The target was holo-[acyl-carrier-protein] synthase from a Clostridiaceae bacterium: MAVYSGIDTIRVSRIDALYKRRGPEFLSRIYTPEEMRYCQSKAKGMMESLAARFAAKEAVSKALGTGIWQRGVRFTDIEIVMEQDGRPTVSLSRGAHQVFLELGGHSISVSMTHDGDMAMAVCVIEYLASDKDGGLF

The starting nanobody, numbered sequentially along its chain, was: EVQLVESGGGLVQPGGSLRLSCTASGMDFDYAHMGWYRQAPGNQRELAATIYGYGSAKYADSVKGRFTISRDKNTVYLQMNSLKPEDTAVYYCHLIDFRDVSKPKEYWGQGTQVTVSS

Predicted starting complex, target first:
Amino acid sequence: MAVYSGIDTIRVSRIDALYKRRGPEFLSRIYTPEEMRYCQSKAKGMMESLAARFAAKEAVSKALGTGIWQRGVRFTDIEIVMEQDGRPTVSLSRGAHQVFLELGGHSISVSMTHDGDMAMAVCVIEYLASDKDGGLF
Amino acid sequence: EVQLVESGGGLVQPGGSLRLSCTASGMDFDYAHMGWYRQAPGNQRELAATIYGYGSAKYADSVKGRFTISRDKNTVYLQMNSLKPEDTAVYYCHLIDFRDVSKPKEYWGQGTQVTVSS
């Protein structure tokens, strides 16, 4: 078993500015329809929730070892799904799902938070140990 | 519901060959890691070979060059060549379903005995 982690932070005000400058069509390139519906349904904290998810997607992509836009990994391939108890989970699709499986992904966990203008997320992926071919490198 | 159907065990002489098979129903194999673990008496269950979703194969050091794992759709085969007495074990088909990567589901076959003896 090998463990990889990714962490990312972003200012909530940067997400707010991005929304105002680029408009809602640009956000659909980052967030899934379900993520947008969830964040828009909140009475307060929409921008904080969006910023946390942006950080989470970046953190996941780092834990995958790719970053966004490489090996077919797109922002919308990484979806943050909230459980009933408020715990975030990750749904992977398309390129991100394929990378996770090809590398021998075994488990994935995310956590998100925000405080003031800072949003932060961490992702931890446990990988099955690989011999020499198709491993983490 | 994923179900595993395995076959191919038996008794074989040292240097012989066997081919294990395991068929998974109820999902697309691209979304699963599937393979074989083995357990000899008095030992812990250990990985022998696995094939990841989308086709990457991995082997325990003790079987490299002698065992080959392969996939045809939802069926995974373990070709075991040059068998040794130390390969004697119960071989378990193993599958982890990653259709939801945050809630993987693990399945085990009932096991098939492989005995390498004169």

All structures and binding outcomes here were computed predictions, not measurements.

The model suggested that mutating lysine 58 to threonine and proline 104 to glycine left affinity far lower than before. Lys58 in CDR2 had only grazed target Asp131, and Pro104 in CDR3 target His106, yet the variant had no reliable pose. Glycine may have loosened CDR3, but the mutations were not tested separately.

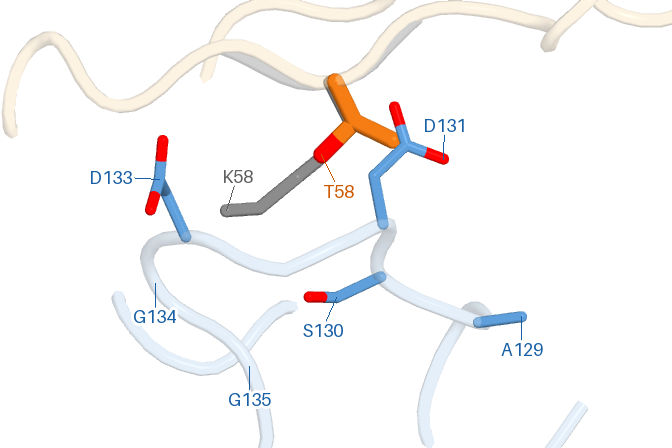
Lysine 58 to threonine, overlaid on the earlier pose near target Asp131 and Asp133, with the old side chain gray, the new orange and target residues blue. Each close-up shows one of several predicted models, with close polar atoms joined by dashes; the text goes by what most predictions agree on, which may be fewer bonds.

Mutating histidine 33 to methionine, tyrosine 54 to leucine and tyrosine 59 to lysine was predicted to make the binder much less potent, with no dependable pose. His33 in CDR1 had packed against target Leu101 and Gly104 and hydrogen-bonded to the Gly105 backbone, a bond methionine is ill-equipped to replace. Tyr54 had covered target Gln98, Leu101 and Glu102, while Tyr59 had no lasting contact.

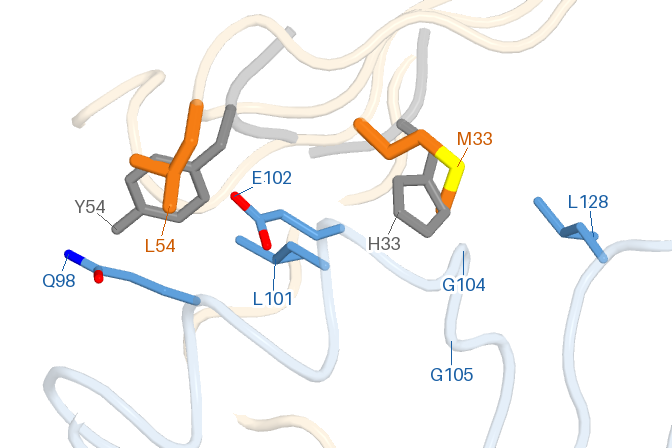
Histidine 33 to methionine and tyrosine 54 to leucine, with target Gln98, Leu101, Glu102 and Gly105.

Tyrosine 31 to phenylalanine with glycine 53 to leucine was a large predicted loss for binding, and no convincing complex emerged. Tyr31 had rested on target His97 and Leu101. Gly53 had skimmed target Leu101 and Glu102, where a larger side chain may have lacked room.

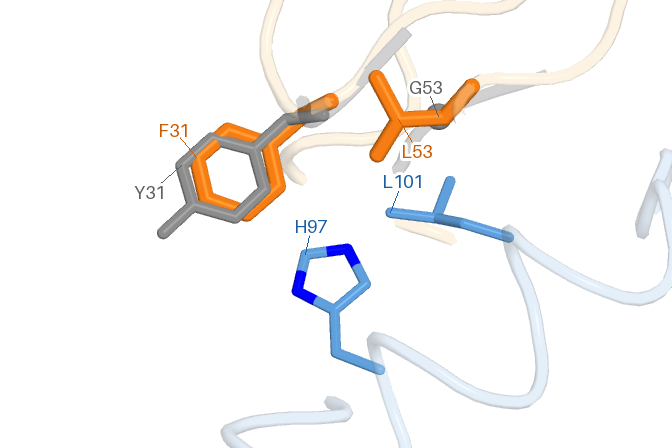
Tyrosine 31 to phenylalanine and glycine 53 to leucine, with target His97 and Leu101.

With glycine 53 to proline, serine 56 to alanine and tyrosine 59 to methionine, binding was expected to fall sharply. Pro53 packed on target Leu101, Met59 gained packing and a backbone hydrogen bond with target Asp131, and Ala56 stayed peripheral. However, the binder's His33 lost target Leu101 and Gly105, and its Tyr52 lost a hydrogen bond to the target Ala129 backbone. The new contacts apparently did not compensate.

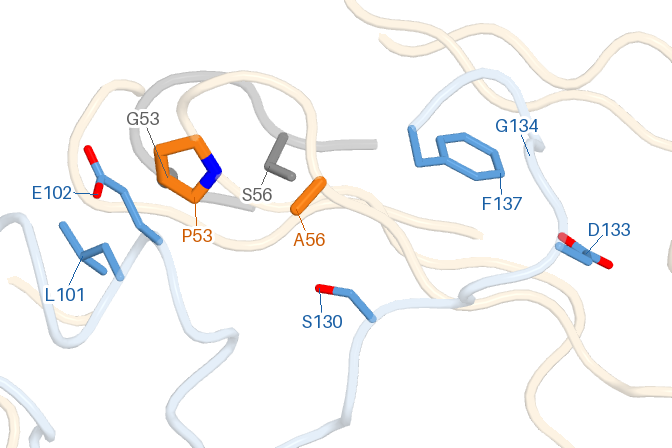
Glycine 53 to proline and serine 56 to alanine, with target Leu101, Glu102 and Ser130.

Carrying isoleucine 96 to threonine and phenylalanine 98 to glycine, the binder was predicted to outbind the starting design, and it became the working design. Thr96 only brushed the target. Gly98 gave up the ring's packing on target Phe100, Leu101 and His106 but kept the backbone hydrogen bond to His97. Further along CDR3, Val101 gained a backbone-to-backbone hydrogen bond with target Ile108, and Pro104 settled on target His106 and Ser107, although Tyr52 in CDR2 lost its bond to target Ala129. The smaller side chains may together have let CDR3 lie closer to the target strand.

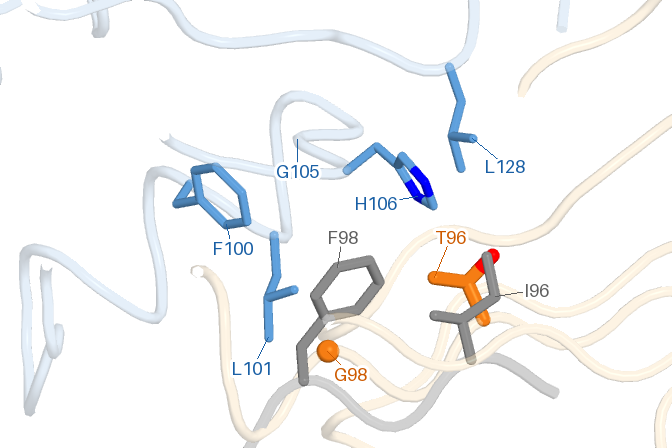
Phenylalanine 98 to glycine and isoleucine 96 to threonine, with target Phe100, Leu101 and His106.

The model suggested that alanine 57 to threonine, lysine 103 to arginine and glutamate 106 to aspartate together raised affinity, and all were carried forward. Thr57 made no lasting contact. Arg103 kept the salt bridge to target Glu83, though near the like charge of target Arg87. The shorter Asp106 preserved packing and a hydrogen bond with target His106, which the binder's Thr96 now also packed against.

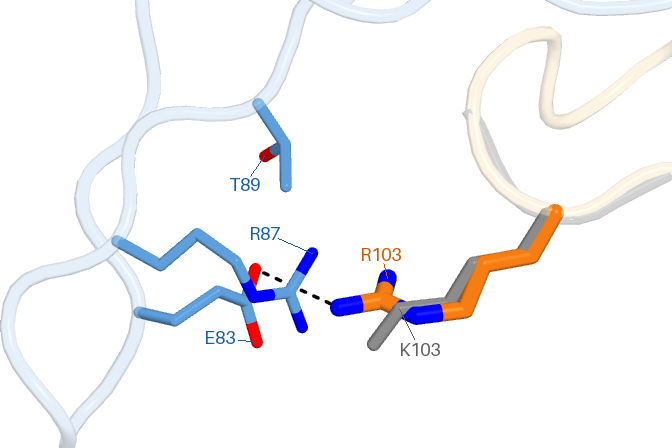
Lysine 103 to arginine, with target Glu83, Arg87 and Thr89.

Phenylalanine 29 to leucine rendered the binder more potent in the prediction and joined the working design. Neither side chain at this CDR1 position held a target contact. Meanwhile, Tyr31 lost its packing on target His97 and Leu101, and Lys58 its packing on target Asp133, so the contacts did not explain the gain.

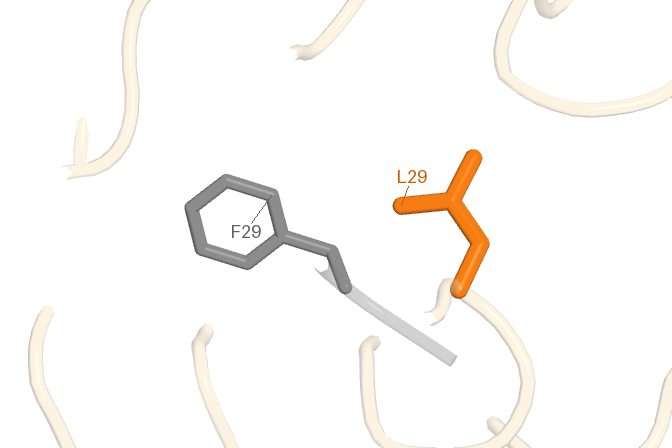
Phenylalanine 29 to leucine, with no target residue close enough to be drawn.

Arginine 99 to leucine was a computed loss for binding and was dropped. Both side chains merely brushed target His97. The binder's Tyr31 and Lys58 recovered the packing they had just lost, which again suggested that those contacts counted for little. The cause of the loss remained unclear.

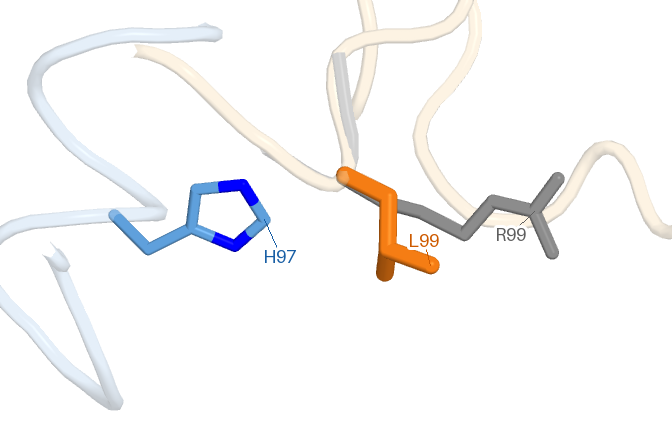
Arginine 99 to leucine, with target His97.

When arginine 103 was returned to lysine, binding was expected to stay about level, and the working design kept arginine. Either residue formed the salt bridge to target Glu83. The positive charge therefore seemed to matter more than its shape, and the earlier gain probably owed more to Thr57 or Asp106.

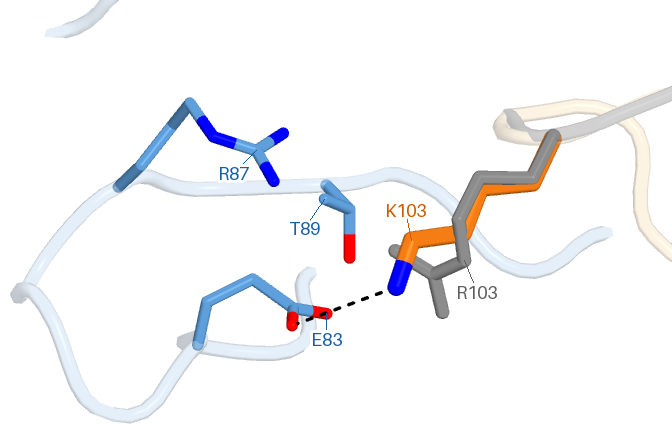
Arginine 103 to lysine, with target Glu83, Arg87 and Thr89.

With tyrosine 31 to valine and serine 102 to valine included, the binder was predicted to underperform the working design. Val31 packed on target His97 and Leu101, which tyrosine now only grazed. Val102 still lay against target Thr89 but, lacking a hydroxyl, lost the hydrogen bond to the Val90 backbone. That was a plausible cause, though not an isolated one.

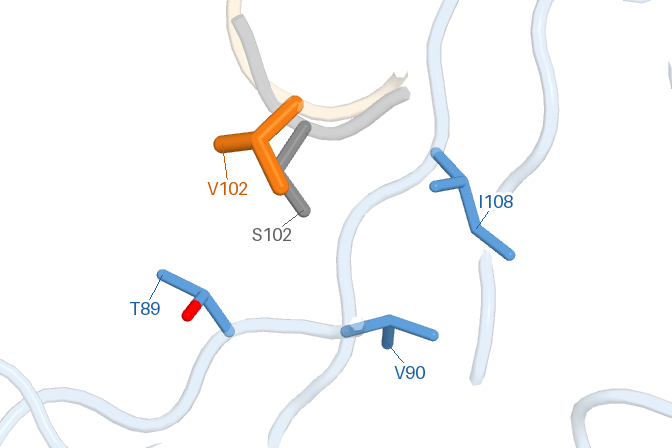
Serine 102 to valine, with target Thr89, Val90 and Ile108.

The model suggested that aspartate 30 to asparagine left affinity about where it was, and the mutation was not kept. Both residues made only glancing contact with target Leu101, so the charge appeared unimportant. The binder's Tyr31 regained packing on that leucine without evident benefit.

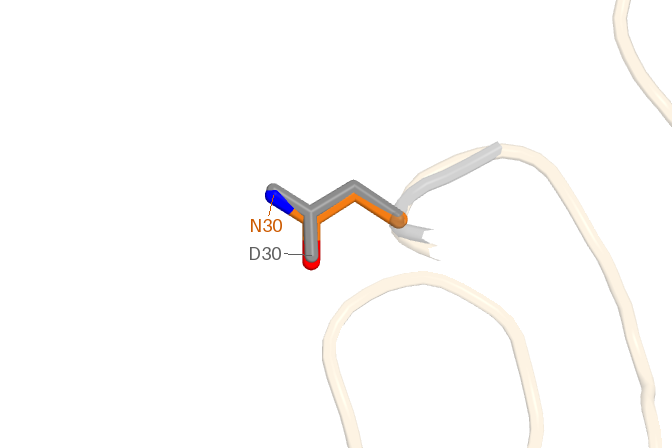
Aspartate 30 to asparagine, with no target residue close enough to be drawn.

Tyrosine 31 to glutamate, tyrosine 52 to glutamate and tyrosine 54 to isoleucine rendered the binder far less potent in the model, without a trustworthy pose. Tyr31 had been marginal, but Tyr52 had packed on target Leu103, Gly104 and Leu128, a greasy patch likely to suit a carboxylate poorly. Isoleucine also lacked the broad ring that Tyr54 had laid across the target helix.

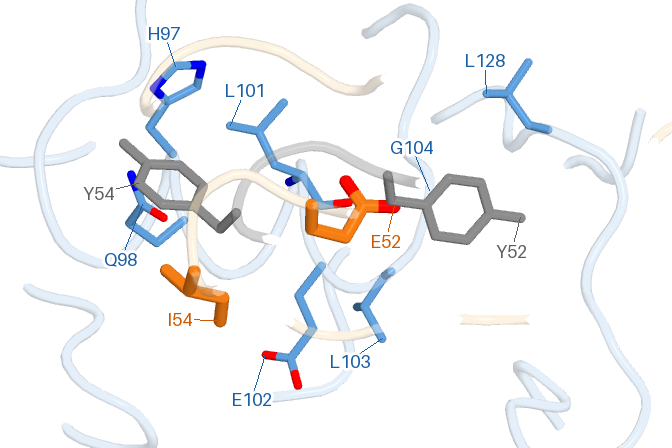
Tyrosine 52 to glutamate and tyrosine 54 to isoleucine, with target Gln98, Leu101, Glu102, Leu103 and Leu128.

Histidine 33 to leucine, lysine 58 to glutamine and proline 104 to aspartate made for a large predicted loss, and the pose was again uncertain. All replaced residues that had been engaged: His33 bonded to the target Gly105 backbone, Lys58 by now packed on target Ala129 and bonded to the Asp131 backbone, and Pro104 sat on target His106 and Ser107. Their individual costs could not be separated.

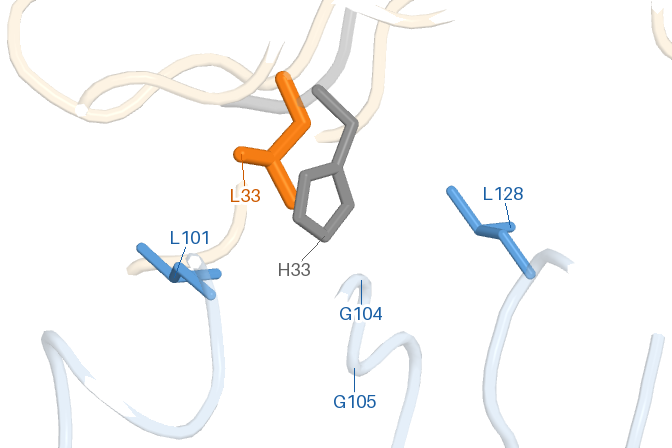
Histidine 33 to leucine, overlaid on the earlier pose, with target Leu101, Gly104, Gly105 and Leu128.

With tyrosine 54 to lysine alone, binding was expected to drop steeply. Lysine kept packing on target Glu102, forming no salt bridge, and abandoned Gln98 and Leu101. Nearby, Tyr52 lost target Leu128 and Ser56 lost its hydrogen bond to the target Glu102 backbone. Contacts gained by the binder's Tyr31 and Lys58 did not make up for this, suggesting that the ring helped seat CDR2.

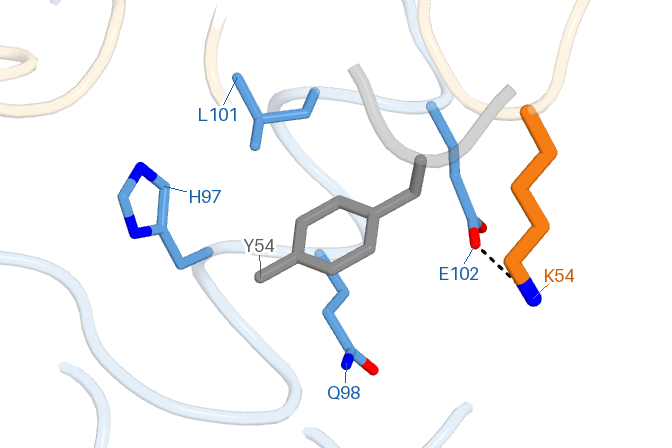
Tyrosine 54 to lysine, with target His97, Gln98, Leu101 and Glu102.

With arginine 103 to valine and proline 104 to lysine, the binder was predicted to fall far short of the working design, and no reliable pose was found. Valine could not form the salt bridge to target Glu83, while a flexible, charged lysine replaced the compact ring on target His106 and Ser107. Either mutation could have been responsible.

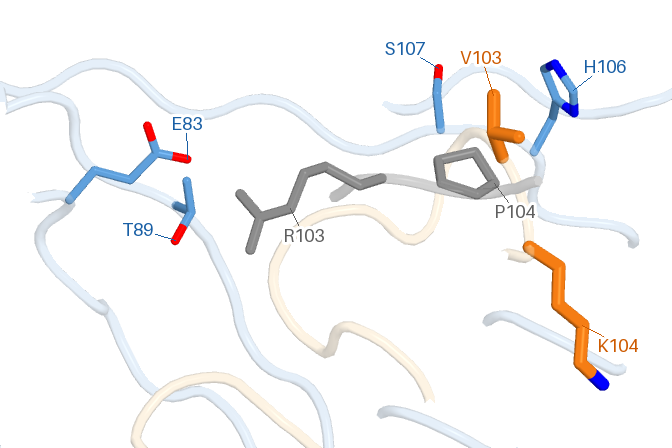
Proline 104 to lysine and arginine 103 to valine, with target Glu83, Thr89, His106 and Ser107.

The best design combined Leu29, Thr57, Thr96, Gly98, Arg103 and Asp106. It had a confidently modelled interface and was predicted to bind far better than the start: EVQLVESGGGLVQPGGSLRLSCTASGMDLDYAHMGWYRQAPGNQRELAATIYGYGSTKYADSVKGRFTISRDKNTVYLQMNSLKPEDTAVYYCHLTDGRDVSRPKDYWGQGTQVTVSS

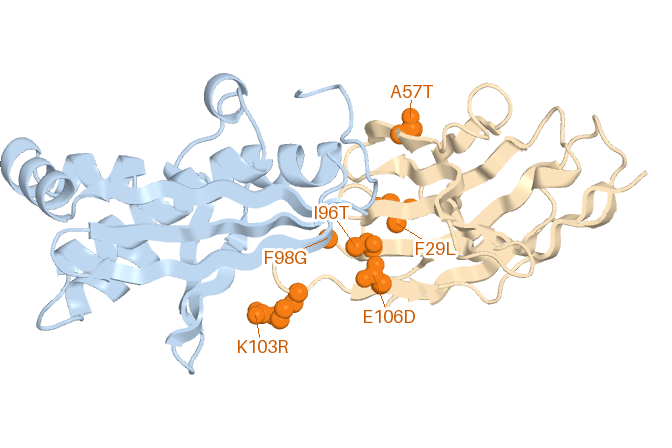
The whole final complex, with the target pale blue, the binder pale orange and the side chains that differ from the start as orange spheres.

Overall, the predictions favored aromatic rings at binder positions 52 and 54, against target Leu103, Leu128 and the helix around Leu101, with His33 bonding to the target Gly105 backbone. In CDR3 they favored small residues at 96 and 98, the hydrophobic Val101 against target Leu92, Phe100 and Ile108, a hydroxyl at 102, either positive residue at 103 for target Glu83, and Pro104 and Asp106 on target His106. Away from the interface, they preferred leucine to phenylalanine at 29.

The clearest mutations to avoid were lysine at binder position 54 and, less severely, leucine at 99. Replacing the binder's His33, Tyr52, Gly53, Lys58 or Pro104 always accompanied large predicted losses, though only in combined variants. Extra packing at the edges, as from binder position 31, did not rescue variants that gave up these central contacts.